A tyrosine sits in a loop of a helix-turn-helix transcriptional regulator from Campylobacterales, and both chains of an antibody Fv meet around it. The labels given to the variants here rest on predicted interfaces, so structures and outcomes alike are computed, not measured.

Target: MNLSLIVGCKNHMKNLTPDELYKIIGQNVAKYRKEKGLSQLDLSLAMGYKSVSVVSGAEIYYNGKHFNLEHLLKISQILNIEISEFLKP

Starting antibody: VH: EVQLVQSGAEVKKPGESLKISCKGSGYTFTDYSIGWVRQMPGKGLEWMGMIDLEDSKTYYSEKFKVQVTISADKSISTAYLQWSSLKASDTAMYYCAREAEYHGYAYGYWGQGTLVTVSS VL: DIVMTQTPLSLSVTPGQPASISCRSSQSHVGPYSQPILHWYLQKPGQSPQLLIYEEKFRASGVPDRFSGSGSGTDFTLKISRVEAEDVGVYYCMQLLEQIYTFGQGTKVEIK

In silico complex, binder last:
């Protein structure tokens, strides 16, 4: 790994709070879900849940609700999107 | 089938208390939030607030925060909208609404409305 | 305070002709990462409101494909490709932003 390439990369996340990061993740999940034409229910069912509640709350950071890493792995596999895409501002 | 059935029309005097109800059926009541919407005569829709039935937390529009109380009795699948002291300006149609199955922020099911008339 | 402004407030349409309703938000976000969600409702005369379009562009269950939604940020549009008699009523946009729900003032659609 070339150290100069690592040092030259911008950390687009260096000024984000955890709350802001969870909002970005939720919005990105919503964006990619909509691009695939899935309802919140479609995604929830594919993740193994029976209602929208996990997805709907986490997409908008409702009362602190957010996607955890296990959720993001499942969503990544369902949507065929790299986990890193959900983290991009 | 999912239904929201509201209590009947009310005729009240200023200063009286009132509690109107919204009974949900055909689904697991605690899986969805219930919102309340006001429509004054000849006017548009106004969002008043909602109750999250998973944890019983309530959320209010700033306009209505001190005007009404939203509550629920999970044992009978019923949400409530309540005034401690009605004013003539509370005359309106009141709707309850539940989130759609496919999107948690959209009201896909609506009660039939409860007309509240407050006059001296 | 967020204000949702609909234009026009009233629309008289010849049957079979298109209709277009605009909805504009006074504020599209609270912080750099907040994004609004916009829905459309129809209230037919004497009826409760019904969900028409959710998440800007998706039709609710049972809504005919002559209804379409578009837009992002602060500007959103509902289109009816061919207005029918059953489409009369008042159309409302509703924005969700940072747990605040805000209705537009409504657009009354009539047949002339």
């Amino acid at each position: 790994m070339n150290l100069s390439l690592i040092v030259g990369c911008k950390n687009h996340m260096k000024n984000l709070t955890p709350d802001e990061l969870y909002k970005i993740i939720g919005q990105n999940v919503a964006k990619y879900r909509k691009e695939k034409g899935l309802s919140q229910l479609d995604l929830s069912l594919a993740m193994g849940y029976k209602s929208v509640s996990v997805v709907s709350g986490a997409e908008i950071y409702y009362n602190g609700k957010h996607f955890n890493l296990e959720h993001l792995l499942k969503i990544s596999q369902i949507l065929n999107i790299e986990i890193s895409e959900f983290l991009k501002p | 089938e999912v239904q929201l059935v509201q209590s009947g029309a009310e005729v009240k005097k200023p200063g009286e208390s009132l509690k109107i109800s919204c009974k949900g059926s055909g689904y697991t009541f605690t899986d969805y939030s219930i919102g309340w919407v006001r429509q004054m005569p000849g006017k548009g829709l106004e969002w008043m607030g909602m109750i999250d039935l998973e944890d019983s937390k309530t959320y209010y529009s700033e306009k209505f925060k001190v005007q009404v109380t939203i509550s629920a009795d999970k044992s009978i699948s019923t949400a409530y909208l309540q005034w401690s002291s009605l004013k003539a300006s509370d005359t309106a149609m009141y709707y309850c609404a539940r989130e759609a199955e496919y999107h948690g922020y959209a009201y896909g099911y609506w009660g039939q409305g409860t007309l509240v008339t407050v006059s001296s | 305070d967020i204000v949702m402004t609909q234009t026009p407030l009233s629309l008289s349409v010849t049957p079979g002709q298109p209709a277009s309703i605009s909805c504009r938000s006074s504020q599209s976000h609270v912080g750099p990462y907040s994004q609004p969600i916009l829905h459309w409702y129809l209230q037919k005369p004497g009826q409760s409101p019904q969900l028409l379009i959710y998440e800007e562009k998706f039709r609710a269950s049972g809504v005919p494909d002559r209804f379409s939604g578009s837009g992002s940020g602060t500007d959103f549009t509902l289109k009816i490709s061919r207005v029918e008699a059953e489409d009369v009523g008042v159309y409302y946009c509703m924005q969700l932003l940072e747990q605040i729900y805000t209705f537009g003032q409504g657009t009354k659609v009539e047949i002339k």

Numbering is sequential along each chain. The tyrosine, target Y62, touches heavy-chain CDR-H2 and light-chain CDR-L3. Elsewhere, CDR-H3 meets target Q40, CDR-L1 lies along the helix carrying target Q27, and CDR-L2 forms salt bridges with target R33 and K34.

Q: What does light-chain Y33V/F58L do?

A: Computed binding holds about level, and the starting design remains the current lead. Valine keeps the backbone hydrogen bond to target Q27, which needs no particular side chain, and trades contact with target L16 for K23. Leucine only grazes target K34, where phenylalanine rested.

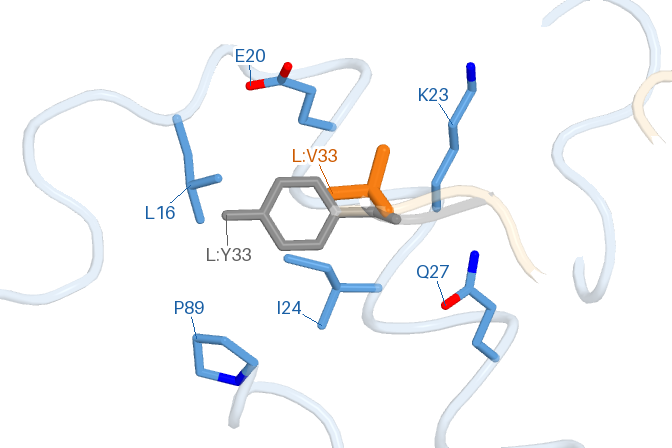
Light-chain Y33V near target L16, E20, K23, I24 and Q27, with the old side chain gray, the new one orange and target residues blue. Here and below, any dashes link polar atoms that lie close in one sampled model; some don't hold up in repeat predictions, and the text doesn't count them.

Q: How about heavy-chain Y105Q with light-chain E55H/F58H?

A: Computed binding goes down sharply. The mutations replace a ring lying against target S56 and I60, an acid paired with target R33, and a ring against target K34. Losing the salt bridge is a plausible cause, but the variant cannot be placed reliably, and no mutation can be singled out.

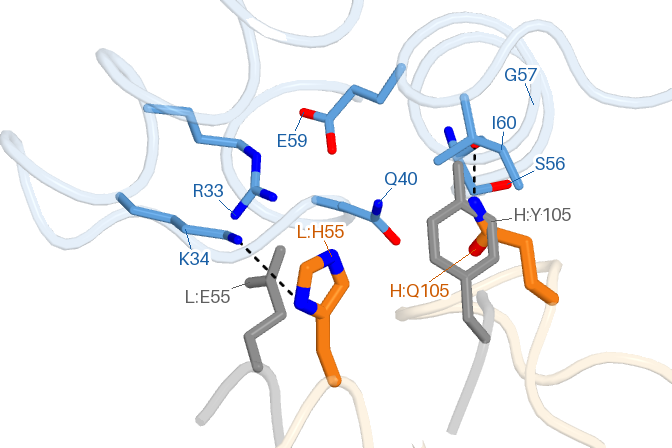
Heavy-chain Y105Q and light-chain E55H with target R33, K34, S56, E59 and I60.

Q: What happens with heavy-chain H103Y, in CDR-H3?

A: It is predicted to diminish binding. Histidine sits against target Q40, which the larger tyrosine hardly reaches. Some new contacts appear nearby, but heavy-chain Y102 loses its backbone hydrogen bond to Q40, suggesting that the loop shifts.

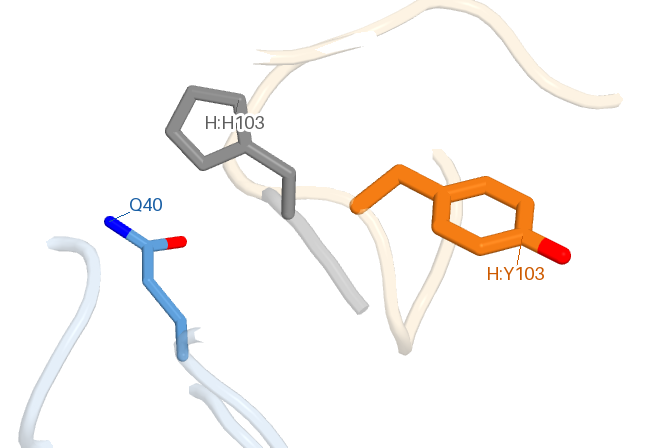
Heavy-chain H103Y beside target Q40.

Q: And next door, heavy-chain Y102Q?

A: Computed binding goes up, making this the current lead. The backbone at this position, already hydrogen-bonded to that of target Q40, now pairs with target L41 too. A slimmer side chain may let the main chains settle together.

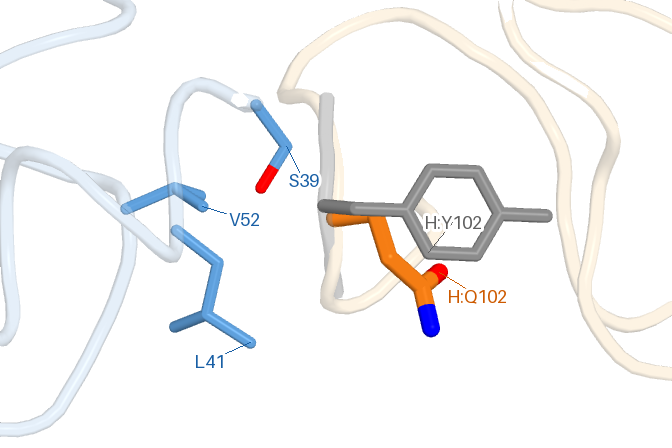
Heavy-chain Y102Q with target S39, L41 and V52.

Q: What does heavy-chain Y105S do in the same loop?

A: It is predicted to boost binding and is carried forward. Tyrosine lies against target S56, I60 and Y62, whereas serine makes no lasting contact. The contacts do not explain the gain.

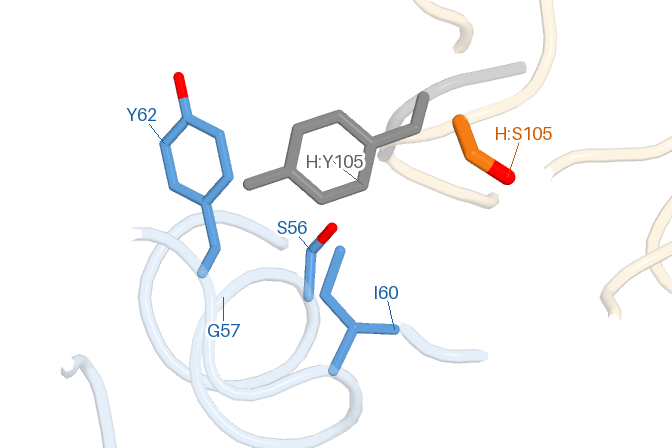
Heavy-chain Y105S with target S56, G57, I60 and Y62.

Q: How does heavy-chain H103Y fare in this altered loop?

A: Computed binding goes down steeply. Here histidine both touches and hydrogen-bonds to target Q40, while tyrosine finds no stable partner. Heavy-chain Y59 also loses its hold on target Y62 and N63. In both settings, tyrosine seems too bulky for this position.

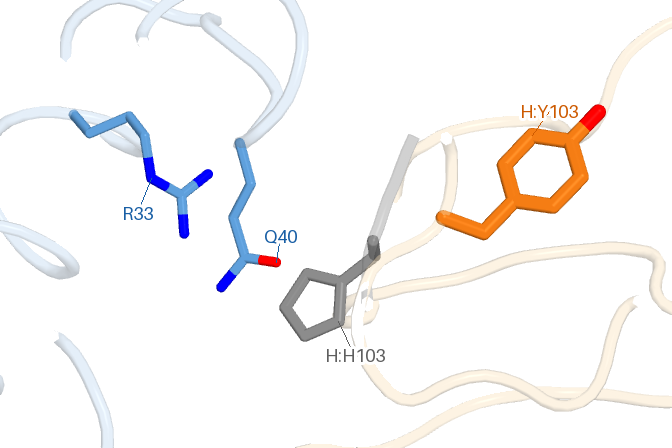
Heavy-chain H103Y with target R33 and Q40.

Q: What about adding a charge with heavy-chain Q102E?

A: Predicted binding is essentially unchanged, so the current lead keeps glutamine. The backbone hydrogen bond moves from target Q40 to L41. Because the contact runs through the main chain, an amide and an acid of similar shape may serve equally.

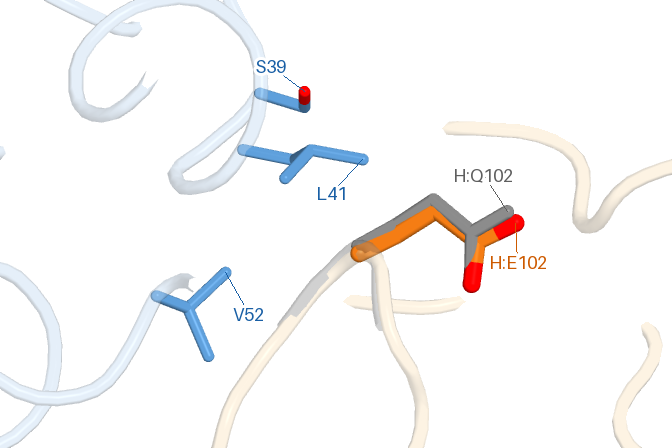
Heavy-chain Q102E with target S39, L41 and V52.

Q: What comes of heavy-chain M50E/D55E with light-chain F58V?

A: The combination is predicted to diminish binding. In CDR-H2, glancing contacts give way to a hydrogen bond from E50 to target Y62 and contact between E55 and target K65. However, heavy-chain D52 and Y59 lose their hydrogen bonds to Y62, and the short light-chain valine gives up phenylalanine's contacts with target K34 and G37. Either loss could outweigh the gains.

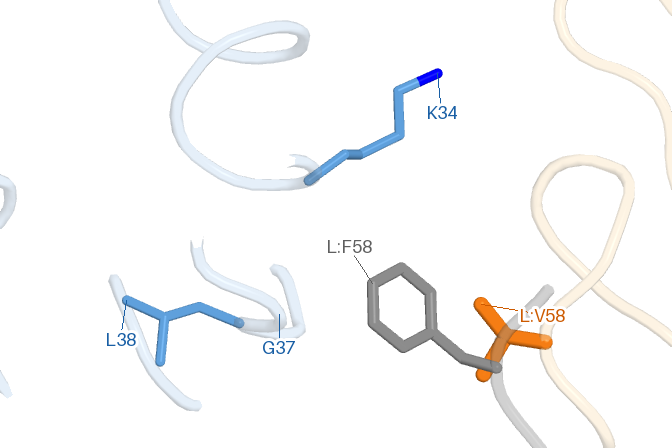
Light-chain F58V with target K34, G37 and L38.

Q: How does light-chain Q99I, in CDR-L3, compare?

A: Computed binding goes down by a wide margin. Both side chains rest against target Y62, so the contacts alone give no reason. Isoleucine branches close to the backbone and may fit beside the ring less easily than flexible glutamine.

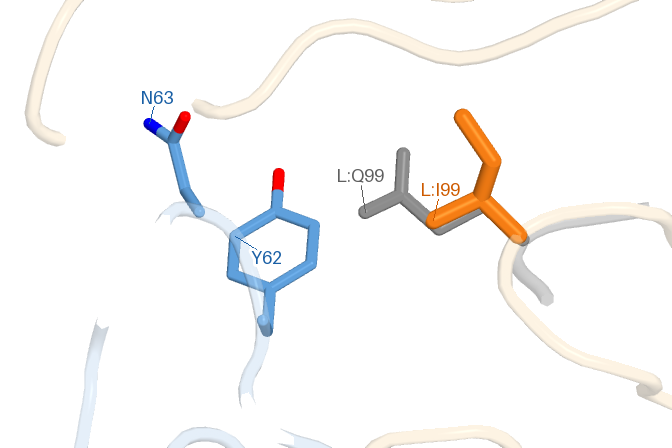
Light-chain Q99I with target Y62 and N63.

Q: What if heavy-chain Q102E comes with light-chain Q35M?

A: The pair is predicted to boost binding and becomes the current lead. Heavy-chain E102 pairs with the backbone of target L41 as well as Q40. In CDR-L1, methionine keeps the contact with target Q27 and adds A30, a small nonpolar partner for its hydrophobic chain. Since Q102E alone made little difference, Q35M probably drives the gain, alone or in concert with it.

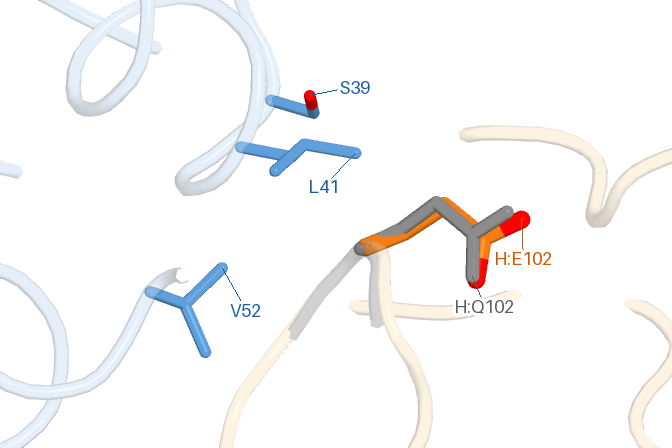
Heavy-chain Q102E beside target S39, L41 and V52.

Q: What is the effect of heavy-chain D52L, in CDR-H2?

A: It is predicted to diminish binding greatly. Leucine still touches target Y62 but cannot make aspartate's hydrogen bond to it. Farther away, light-chain K57 loses its bond to the backbone of target K34. In this setting, the lost polar contacts appear to go uncompensated.

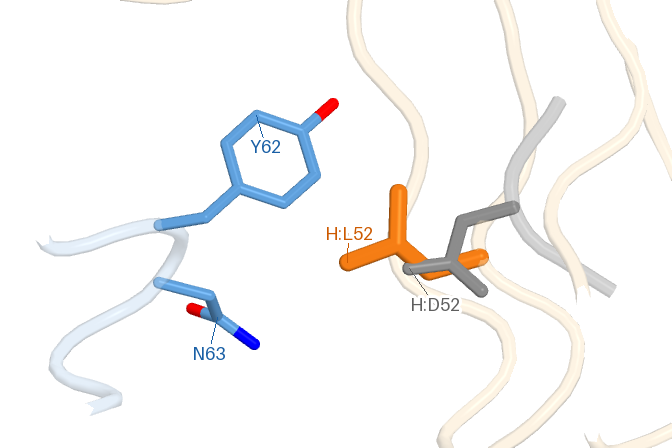
Heavy-chain D52L with target Y62 and N63.

Q: And light-chain F58L by itself?

A: Computed binding goes down. Phenylalanine spans target K34, G37 and L38, while leucine misses L38, and light-chain K57 again loses its hydrogen bond. The broad ring may cover this helix end better. In the starting design it reached only K34, which could explain why leucine was tolerated there alongside light-chain Y33V.

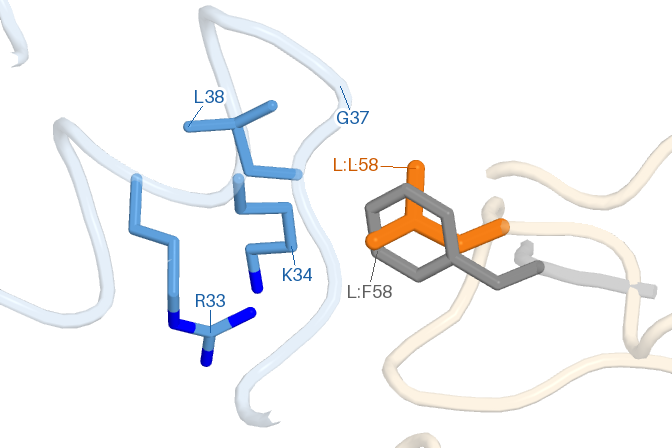
Light-chain F58L with target R33, K34, G37 and L38.

Q: What does heavy-chain S105Y do together with light-chain Q99M?

A: Computed binding goes up, and both mutations join the current lead. The restored tyrosine reaches target S56 and I60, which serine left uncovered. Methionine, unbranched like glutamine but less polar, keeps the contact with target Y62. The earlier gain from removing this tyrosine hints that methionine matters, but no variant separates the two.

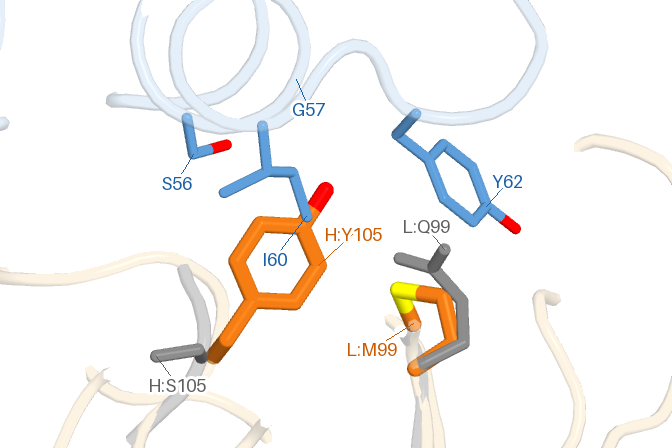
Heavy-chain S105Y and light-chain Q99M with target S56, G57, I60 and Y62.

Q: How about heavy-chain E102Q/H103S with light-chain S34A?

A: Predicted binding stays about the same, and the current lead stands. Heavy-chain S103 gives up histidine's hydrogen bond to target Q40, but Q102 adds a backbone bond there, and heavy-chain Y105 gains hydrogen bonds to target Q40 and E59. These changes may cancel out. Light-chain position 34 only brushes target Q27 with either side chain.

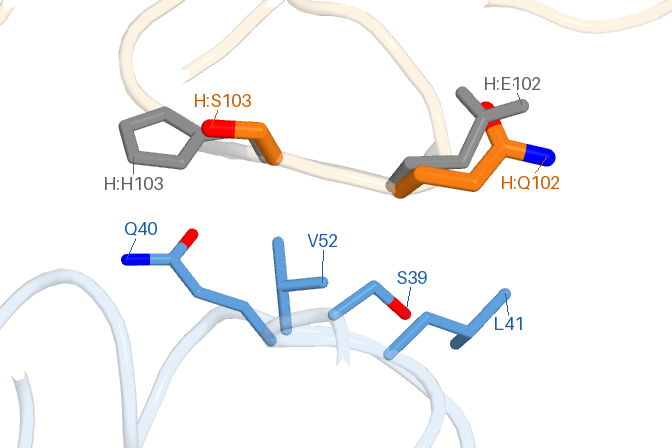
Heavy-chain E102Q/H103S with target S39, Q40, L41 and V52.

Q: What happens with heavy-chain Y32L, in CDR-H1?

A: Computed binding hardly moves, and the mutation is not kept. Neither side chain has a persistent contact with the target, which probably explains the indifference.

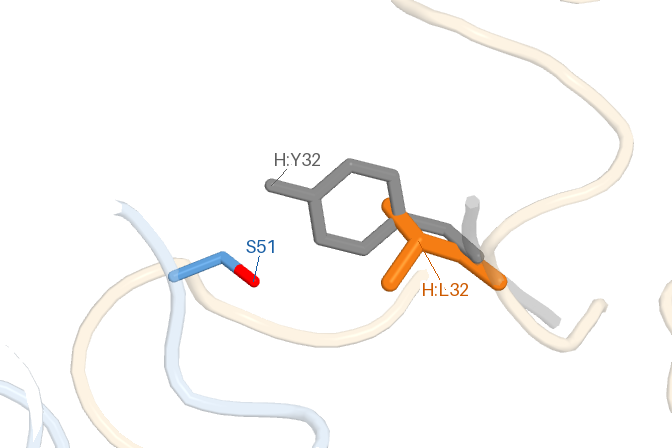
Heavy-chain Y32L with target S51.

Q: What does heavy-chain D52L/E102Q/H103S give?

A: It is predicted to boost binding and becomes the current lead. Leucine again touches target Y62 without a hydrogen bond, but now heavy-chain D55 supplies one. Likewise, histidine's bond to target Q40 disappears while heavy-chain Y105 and the Q102 backbone bond to that residue. These replacement partners may explain why D52L, costly alone in an earlier lead, is acceptable here, though the credit belongs to the whole set.

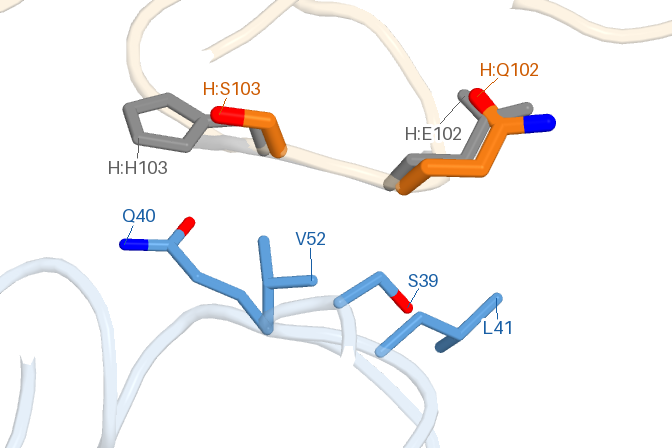
Heavy-chain E102Q/H103S beside target S39, Q40, L41 and V52.

This last variant is the best overall, with computed binding far above that of the start. It carries heavy-chain D52L/Y102Q/H103S and light-chain Q35M/Q99M.

Final antibody: VH: EVQLVQSGAEVKKPGESLKISCKGSGYTFTDYSIGWVRQMPGKGLEWMGMILLEDSKTYYSEKFKVQVTISADKSISTAYLQWSSLKASDTAMYYCAREAEQSGYAYGYWGQGTLVTVSS VL: DIVMTQTPLSLSVTPGQPASISCRSSQSHVGPYSMPILHWYLQKPGQSPQLLIYEEKFRASGVPDRFSGSGSGTDFTLKISRVEAEDVGVYYCMQLLEMIYTFGQGTKVEIK

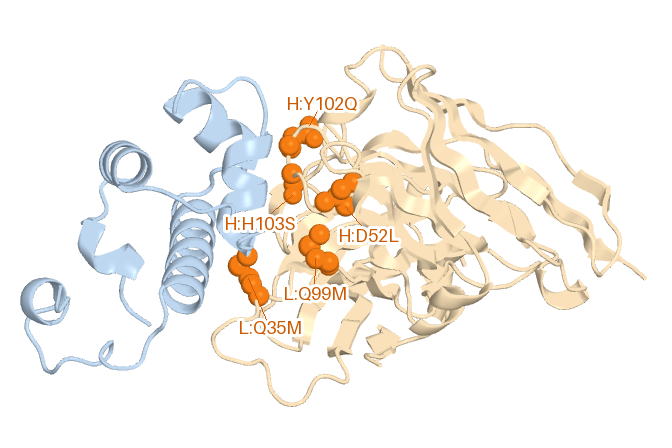
The whole final complex, with the target pale blue, the antibody pale orange and side chains that differ from the start as orange spheres.

So what does this target want? Around target Y62, the predictions favor nonpolar contact from heavy-chain L52 and light-chain M99, together with hydrogen bonds from heavy-chain D55 and Y59. At target Q40 and L41, they favor backbone pairing through glutamine or glutamate at heavy-chain 102. Target Q40 also seems to want a side-chain partner, either heavy-chain H103 or, when that position is serine, heavy-chain Y105.

Along the target helix from Q27 to K34, the favored design offers light-chain methionine at 35 and phenylalanine at 58. It also keeps acids opposite the target's positive charges: light-chain E55 and E56 face R33 and K34, and heavy-chain E54 faces K65.

The predictions argue against tyrosine at heavy-chain 103, isoleucine at light-chain 99, smaller aliphatic residues at light-chain 58, and removing a hydrogen bond to target Y62 without a replacement. Heavy-chain positions 52 and 105 are best judged together with their neighbors.